# A Minibinder on the Surface of a 3'-Phosphoesterase

The binder covered a patch of strands and adjoining loops on its target, a 3'-phosphoesterase. Lysines and arginines are plentiful there, interspersed with nonpolar side chains.

Target sequence: MGKLKGYTKKRNFSQSPEPKPKTVRSGDFPPGEQGRFVVQEHHARRLHWDFRLEMDGVLKSWALPKGPPREKGERRLAVEVEDHPLEYMNFQGVIPEGNYGAGKGIIWDRGLYALLEKKPGKIKAVLRGERLQGAFLLVKRGKEENQWLMIKYQ

Starting binder sequence: DLAELIVKNADLLANEDGIEEFIEAFRENGYEISEDDADNARSAFKDLREEGFDPYEIALSVAVILPPDPDQDEIDELRDSVEELRRQ

Predicted complex (target, then binder):
């Protein structure tokens, strides 16, 4: 699918355990509906967390250098990266050296989210995970097109 | 600096109309703020105000949307800097 060209381009599936995209069934995900989310802790060259939302048939994805906000009022940088296939929701394992994103990934949190608002540069959602619970706002910021701010507001 | 701007101007955000004056205070202090960044700041201001955040908490969030890109360490330190200045 064209939405996953960035994911596929960066990976060599014969040398990486990361899931190869499958045919994805299209689905609408309008405001007021629920989807799945995952946060994956990635022990790479630099420790970071990856926050992903099931949306529009893919996992919309952000890298969080210091992880997601956990307390009301916390603000965390979120760097938007390529969309991931839905199969990545459950990925855990070692990506071998020499591949994009080499390192060990584990699931740090997962659960459902309810979308409250979505527009270009803004996502407002309630997360119901084991670690992340409450209302979150993601807002684009700064000069770089892929920079967002993730705020826990409840 | 950013913390001083917040302390001087956060009370503007107690009012529904205060976001425009807050943005202008940043421009007057030499920050170049794109219309996209201003719009995103206005949107965040509205949401955070509706949730009942006090003006300083709103300012801490809005101020990192508006100006040049502070890194995560600078964002983390900003709250402490604002609190230190408020004690003075």
């Amino acid at each position: 699918m064209g939405k996953l060209k960035g994911y596929t381009k960066k990976r060599n599936f014969s040398q990486s355990p990361e899931p190869k995209p499958k045919t994805v069934r299209s689905g609408d995900f309008p405001p007021g509906e629920q989807g799945r989310f995952v946060v994956q802790e990635h022990h790479a060259r630099r420790l970071h967390w990856d926050f992903r939302l099931e949306m529009d048939g893919v996992l919309k994805s952000w890298a969080l250098p210091k992880g997601p906000p956990r307390e009301k009022g916390e603000r965390r940088l979120a760097v938007e990266v390529e969309d991931h296939p839905l199969e990545y929701m459950n990925f855990q394992g070692v990506i071998p050296e020499g591949n994009y994103g080499a390192g060990k990934g584990i699931i740090w949190d997962r659960g459902l989210y309810a979308l409250l608002e979505k527009k270009p540069g803004k996502i407002k959602a309630v997360l119901r995970g084991e670690r992340l619970q409450g209302a979150f706002l993601l807002v684009k910021r700064g000069k770089e097109e892929n920079q967002w701010l993730m705020i826990k507001y409840q | 600096d950013l913390a001083e701007l917040i302390v001087k101007n956060a009370d503007l955000l107690a009012n529904e109309d205060g976001i425009e004056e807050f943005i202008e205070a940043f421009r007057e202090n030499g920050y170049e703020i794109s219309e996209d960044d201003a719009d995103n700041a206005r949107s965040a201001f509205k949401d955070l105000r509706e949730e009942g955040f006090d003006p300083y908490e709103i300012a801490l969030s809005v101020a990192v949307i508006l100006p040049p890109d502070p890194d995560q360490d600078e964002i983390d330190e900003l709250r402490d800097s604002v609190e230190e200045l408020r004690r003075q």

The 88-residue binder approached through helices 3, 4 and 5 and nearby loops. Each mutant was made from the current lead and compared with it. All structures and outcomes were computed, not measured.

## 1. I65Q

Binder Ile65, in helix 4, packed against target Leu149. The I65Q mutation was predicted to weaken binding. No reliable pose emerged, but a polar amide probably suited this nonpolar contact poorly.

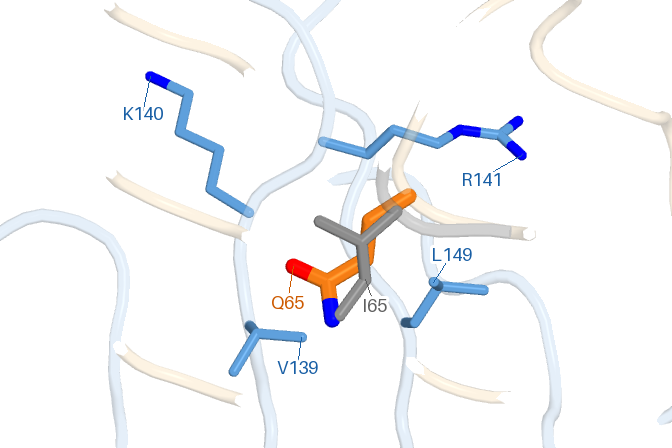
I65Q near target Val139, Lys140, Arg141 and Leu149, with the old side chain gray, the new one orange and target residues blue. Only one of the repeated predictions is pictured each time, with dashes for its possible hydrogen bonds; the text counts only contacts that most of the models share.

## 2. A44R/P70E

Binder Ala44, in helix 3, grazed target Leu137, while loop residue Pro70 grazed target Leu77 and Arg141. The computed verdict on A44R/P70E was greatly reduced binding. The complex could not be modelled confidently. A long, charged arginine may have fitted badly beside the leucine, though either mutation could have been responsible.

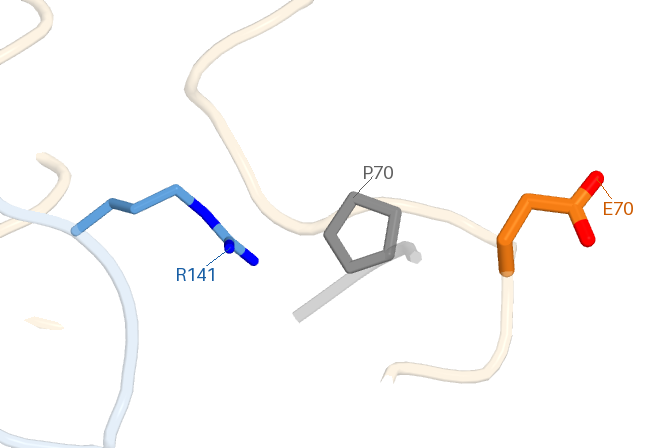
P70E near target Arg141, overlaid on the earlier design's pose.

## 3. P70L

Binder Pro70, only lightly touching target Leu77 and Arg141, was next changed alone. Introducing P70L greatly raised predicted affinity, and this mutant became the current lead. The backbone of Leu70 hydrogen-bonded to target Arg141, and binder Phe53 reached target Gly73, although binder Ile75 left target Leu77. Removing the proline ring may have let the loop settle more favorably.

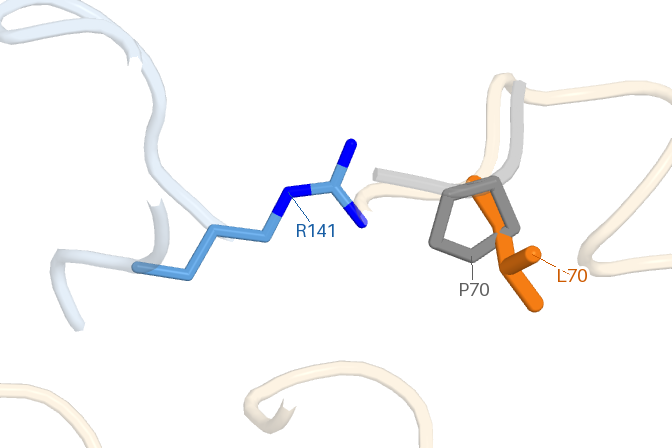
P70L beside target Arg141.

## 4. L60F/Q72D

Binder Leu60, in helix 4, rested on target Arg75. Binder Gln72, in helix 5, lay against target Lys66 and Arg76 and hydrogen-bonded to the backbone of Arg75 and Leu77. Together, L60F/Q72D sharply weakened modelled binding. Phe60 kept the packing, but Asp72 lost the bond to Arg75. A new salt bridge from binder Asp76 to target Arg76 did not compensate. The shorter aspartate may have lacked reach, though its effect was not isolated.

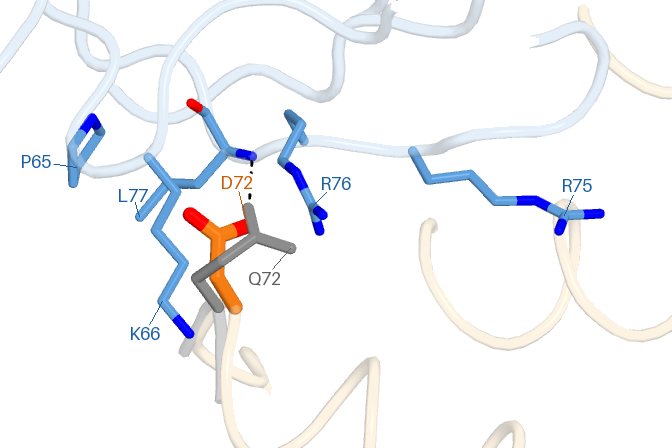
Q72D among target Lys66, Arg75, Arg76 and Leu77.

## 5. S61N

Binder Ser61, in helix 4, hydrogen-bonded to target Arg75. The verdict on S61N was reduced predicted binding. Asn61 kept that bond and pressed against target Arg75 and Ile151, but binder Gln72 lost its bond to the Arg75 backbone. The added bulk probably disturbed a close fit.

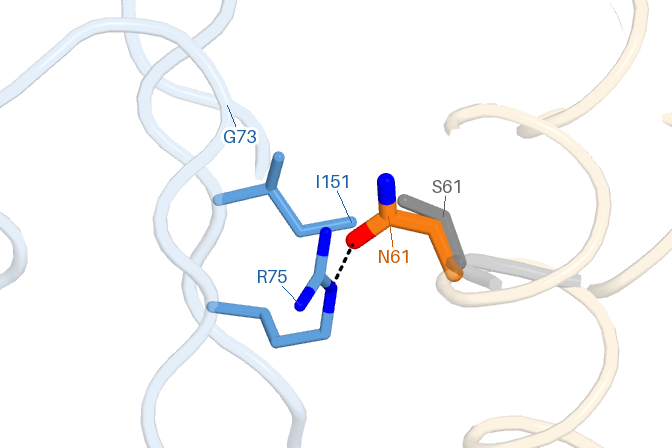
S61N near target Gly73, Arg75 and Ile151.

## 6. V64I/P67V

Binder Val64, in helix 4, packed on target Leu149 and bonded through its backbone to target Arg141; loop residue Pro67 had no steady contact. Introducing V64I/P67V raised predicted affinity, and both mutations were carried forward.

Ile64 preserved the old contacts, and the Val67 backbone bonded to Arg141. Binder Pro68 settled against target Arg141 and Gly142, and binder Leu48 against target Ile151, while binder Asp69 left target Gly142 and Lys143. Loop rearrangement may explain the gain, but neither mutation was tested alone.

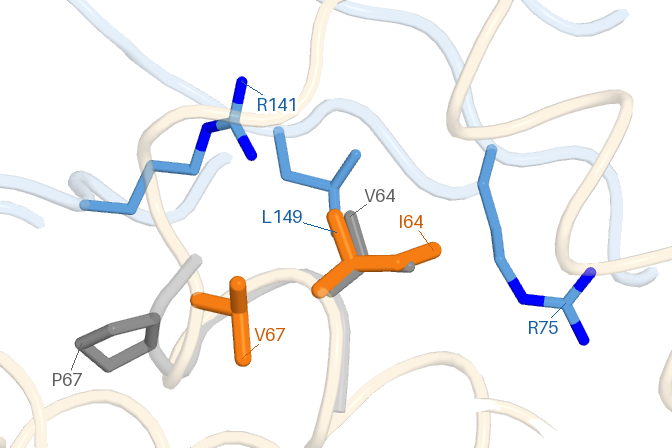
V64I/P67V near target Arg75, Arg141 and Leu149.

## 7. I65Y

In the current lead, binder Ile65 brushed target Val139, Lys140, Arg141 and Leu149. I65Y was predicted to weaken binding severely. Tyr65 packed against these residues and bonded to the Val139 backbone, but binder Asp37 and Asn40 lost their bonds to the backbone of target Gly142 and Lys140. The ring apparently displaced helix 3. Considering glutamine too, this site seemed to prefer a moderately sized aliphatic residue.

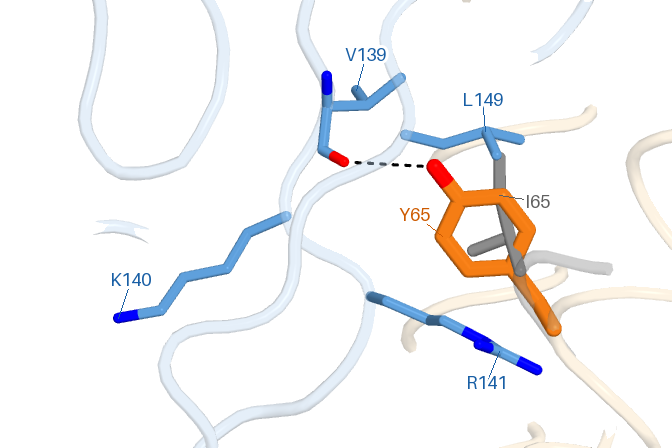
I65Y against target Val139, Lys140, Arg141 and Leu149.

## 8. N40I/D73Q

Binder Asn40, in helix 3, touched target Val139 and hydrogen-bonded to the Lys140 backbone. Binder Asp73, in helix 5, formed a salt bridge with target Lys66. The computed verdict on N40I/D73Q was reduced binding. Ile40 offered only packing and Gln73 made no lasting contact, so either lost polar interaction could have mattered.

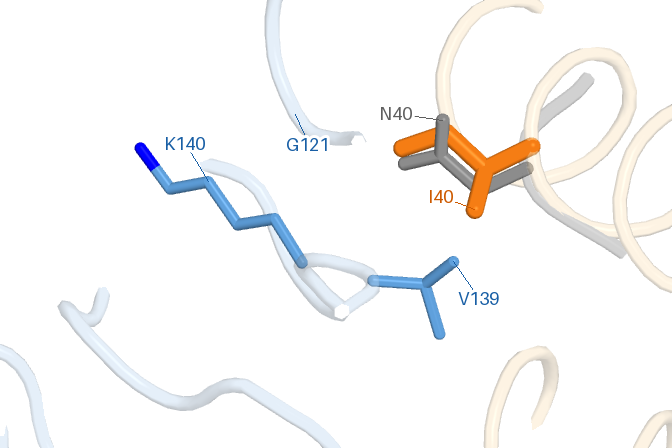
N40I near target Gly121, Val139 and Lys140.

## 9. A44W

Binder Ala44 lay just within reach of target Leu137 and Val139. Introducing A44W greatly lowered predicted affinity. Trp44 spread across target Leu137, Val139, Leu149 and Ile151, but binder Asp47, Leu48 and Pro68 lost packing contacts. Although suitably nonpolar, the indole was probably too large for the space.

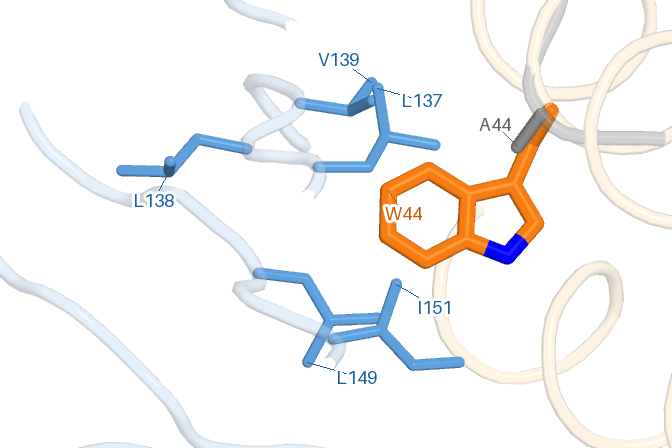
A44W against target Leu137, Val139, Leu149 and Ile151.

## 10. D47L/Q72L

Binder Asp47, in helix 3, formed salt bridges with target Lys122 and Lys124, despite the like charge of nearby Glu117. Binder Gln72 bonded to the backbone of target Arg75 and Leu77. D47L/Q72L strongly weakened modelled binding and gave no dependable pose. Leucine side chains can supply neither interaction, a likely cost that could not be divided between the sites.

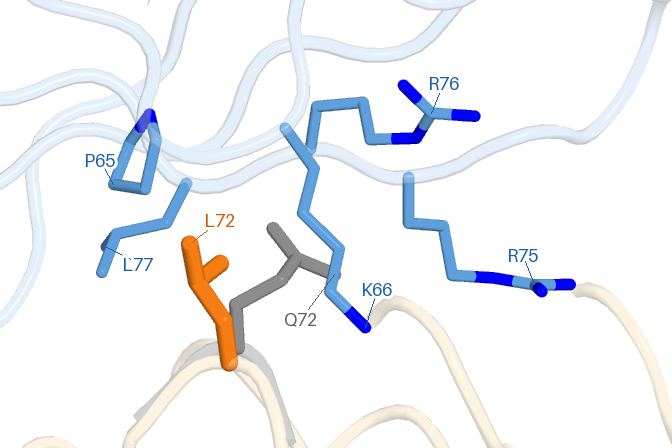
Q72L, overlaid on the earlier design's pose, near target Lys66, Arg75, Arg76 and Leu77.

## 11. S61W/P68Y

Binder Ser61 bonded to target Arg75, and loop residue Pro68 lay against target Arg141 and Gly142. The verdict on S61W/P68Y was much reduced predicted binding. Trp61 exchanged the hydrogen bond for packing on target Gly73, Glu74, Arg75, Leu149 and Ile151. Tyr68 touched target Arg141 and Glu145, its backbone bonding to the arginine. Binder Leu48 left target Ile151, suggesting crowding.

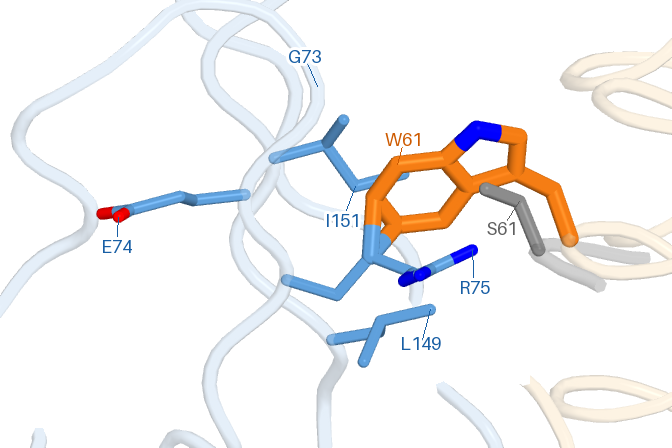
S61W among target Gly73, Glu74, Arg75, Leu149 and Ile151.

## 12. N40I

Binder Asn40, which touched target Val139 and bonded to the Lys140 backbone, was now mutated alone. Introducing N40I lowered predicted affinity, so D73Q was not needed for a loss. Ile40 packed on both target residues, but this apparently could not replace the hydrogen bond.

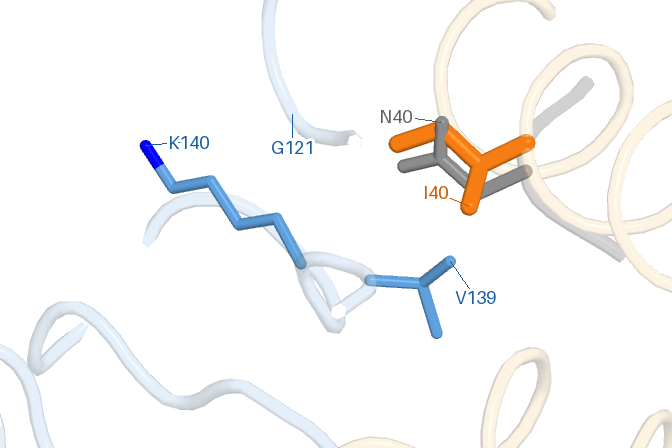
N40I beside target Gly121, Val139 and Lys140.

## 13. S61W

Binder Ser61, the partner of target Arg75, was likewise changed alone. S61W was predicted to weaken binding greatly. Trp61 contacted target Gly73, Arg75 and Ile151 without the hydrogen bond, while binder Leu48, Glu51 and Phe53 lost contacts. Since asparagine had kept the bond and still lost ground, small size probably mattered here too.

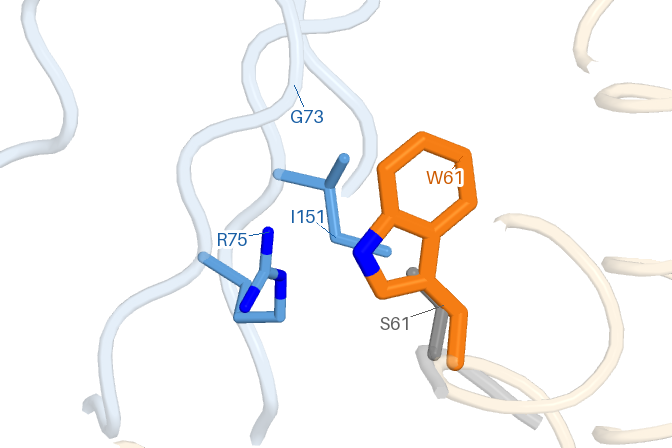
S61W against target Gly73, Arg75 and Ile151.

## 14. N40S

Binder Asn40 combined packing on target Val139 with a bond to the Lys140 backbone. The computed verdict on N40S was essentially unchanged binding, and the current lead stayed. Ser40 gave up the packing but kept the bond. Together with N40I, this suggested that the bond was the more valuable contact.

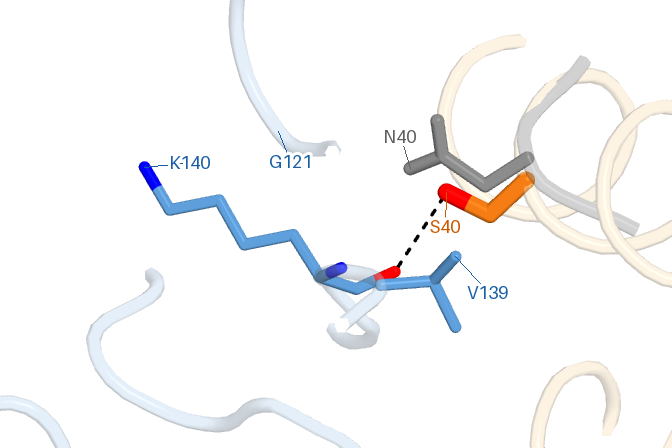
N40S near target Gly121, Val139 and Lys140.

## 15. Q72K

Binder Gln72 sat against target Lys66 and Arg76, bonding to the backbone of Arg75 and Leu77. Introducing Q72K sharply lowered predicted affinity, leaving the pose uncertain. Lysine would bring positive charge to a basic patch and cannot accept hydrogen bonds. The aspartate and leucine mutants, though each carried another mutation, were also consistent with a preference for glutamine's long, neutral amide.

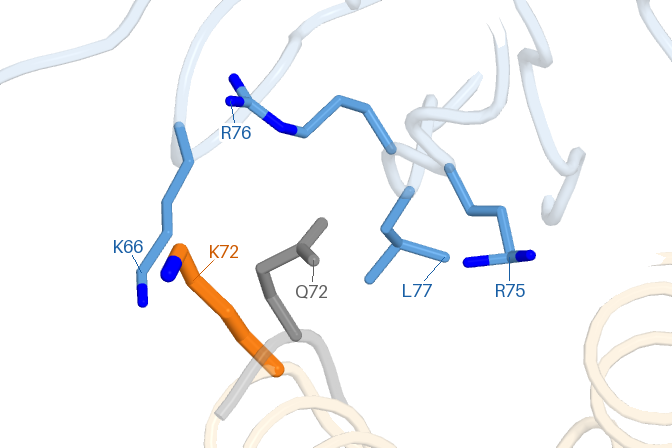
Q72K, overlaid on the earlier design's pose, near target Lys66, Arg75, Arg76 and Leu77.

## 16. A44V/I64A

Binder Ala44 grazed target Leu137 and Val139, while binder Ile64 packed on target Leu149 and bonded through its backbone to target Arg141. A44V/I64A strengthened modelled binding and became the current lead. Val44 packed on Val139, and Ala64 retained isoleucine's contacts. Binder Asp47 reached target Leu137, although binder Leu48 left target Ile151. Modest growth at one site and shrinkage at the other may have improved the fit, but their contributions were not separated.

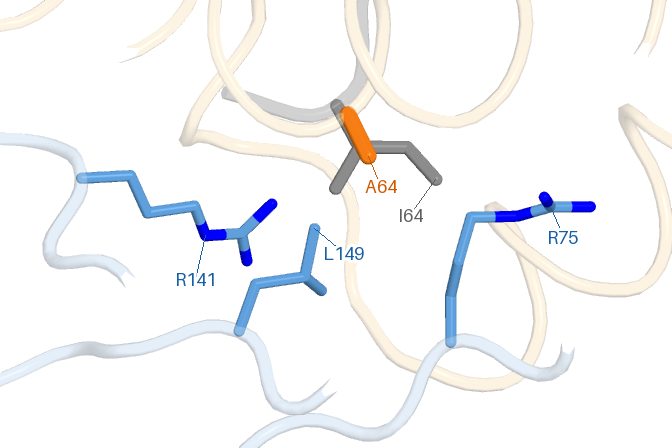
I64A near target Arg75, Arg141 and Leu149.

## What the target wants from a binder

The best design carried A44V, V64A, P67V and P70L. It had a confidently modelled interface and was predicted to bind far better than the starting binder.

Final binder sequence: DLAELIVKNADLLANEDGIEEFIEAFRENGYEISEDDADNARSVFKDLREEGFDPYEIALSVAAILVPDLDQDEIDELRDSVEELRRQ

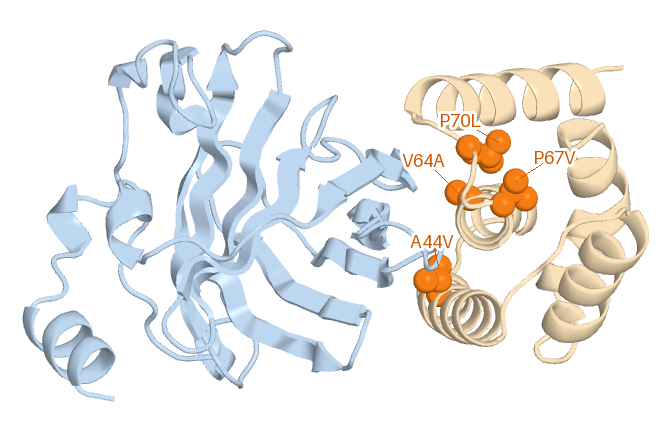
The final complex, with the target pale blue, the binder pale orange and side chains differing from the start as orange spheres.

The predictions favor precise polar contacts: binder Gln72 to the backbone of target Arg75 and Leu77, small Ser61 to target Arg75, and asparagine or serine at binder position 40 to the target Lys140 backbone. Binder Asp47, Glu57, Asp73 and Asp76 complemented target lysines and arginine, though none was tested alone.

Against target Val139 and Leu149, the predictions favor compact aliphatic residues at binder positions 44, 64 and 65. Beside target Arg141, they favor leucine over proline at binder position 70, in a loop that offers backbone hydrogen bonds. They disfavor large aromatics at binder positions 44, 61 and 65, isoleucine at 40 and positive charge at 72. Added packing repeatedly failed to pay when it cost established contacts.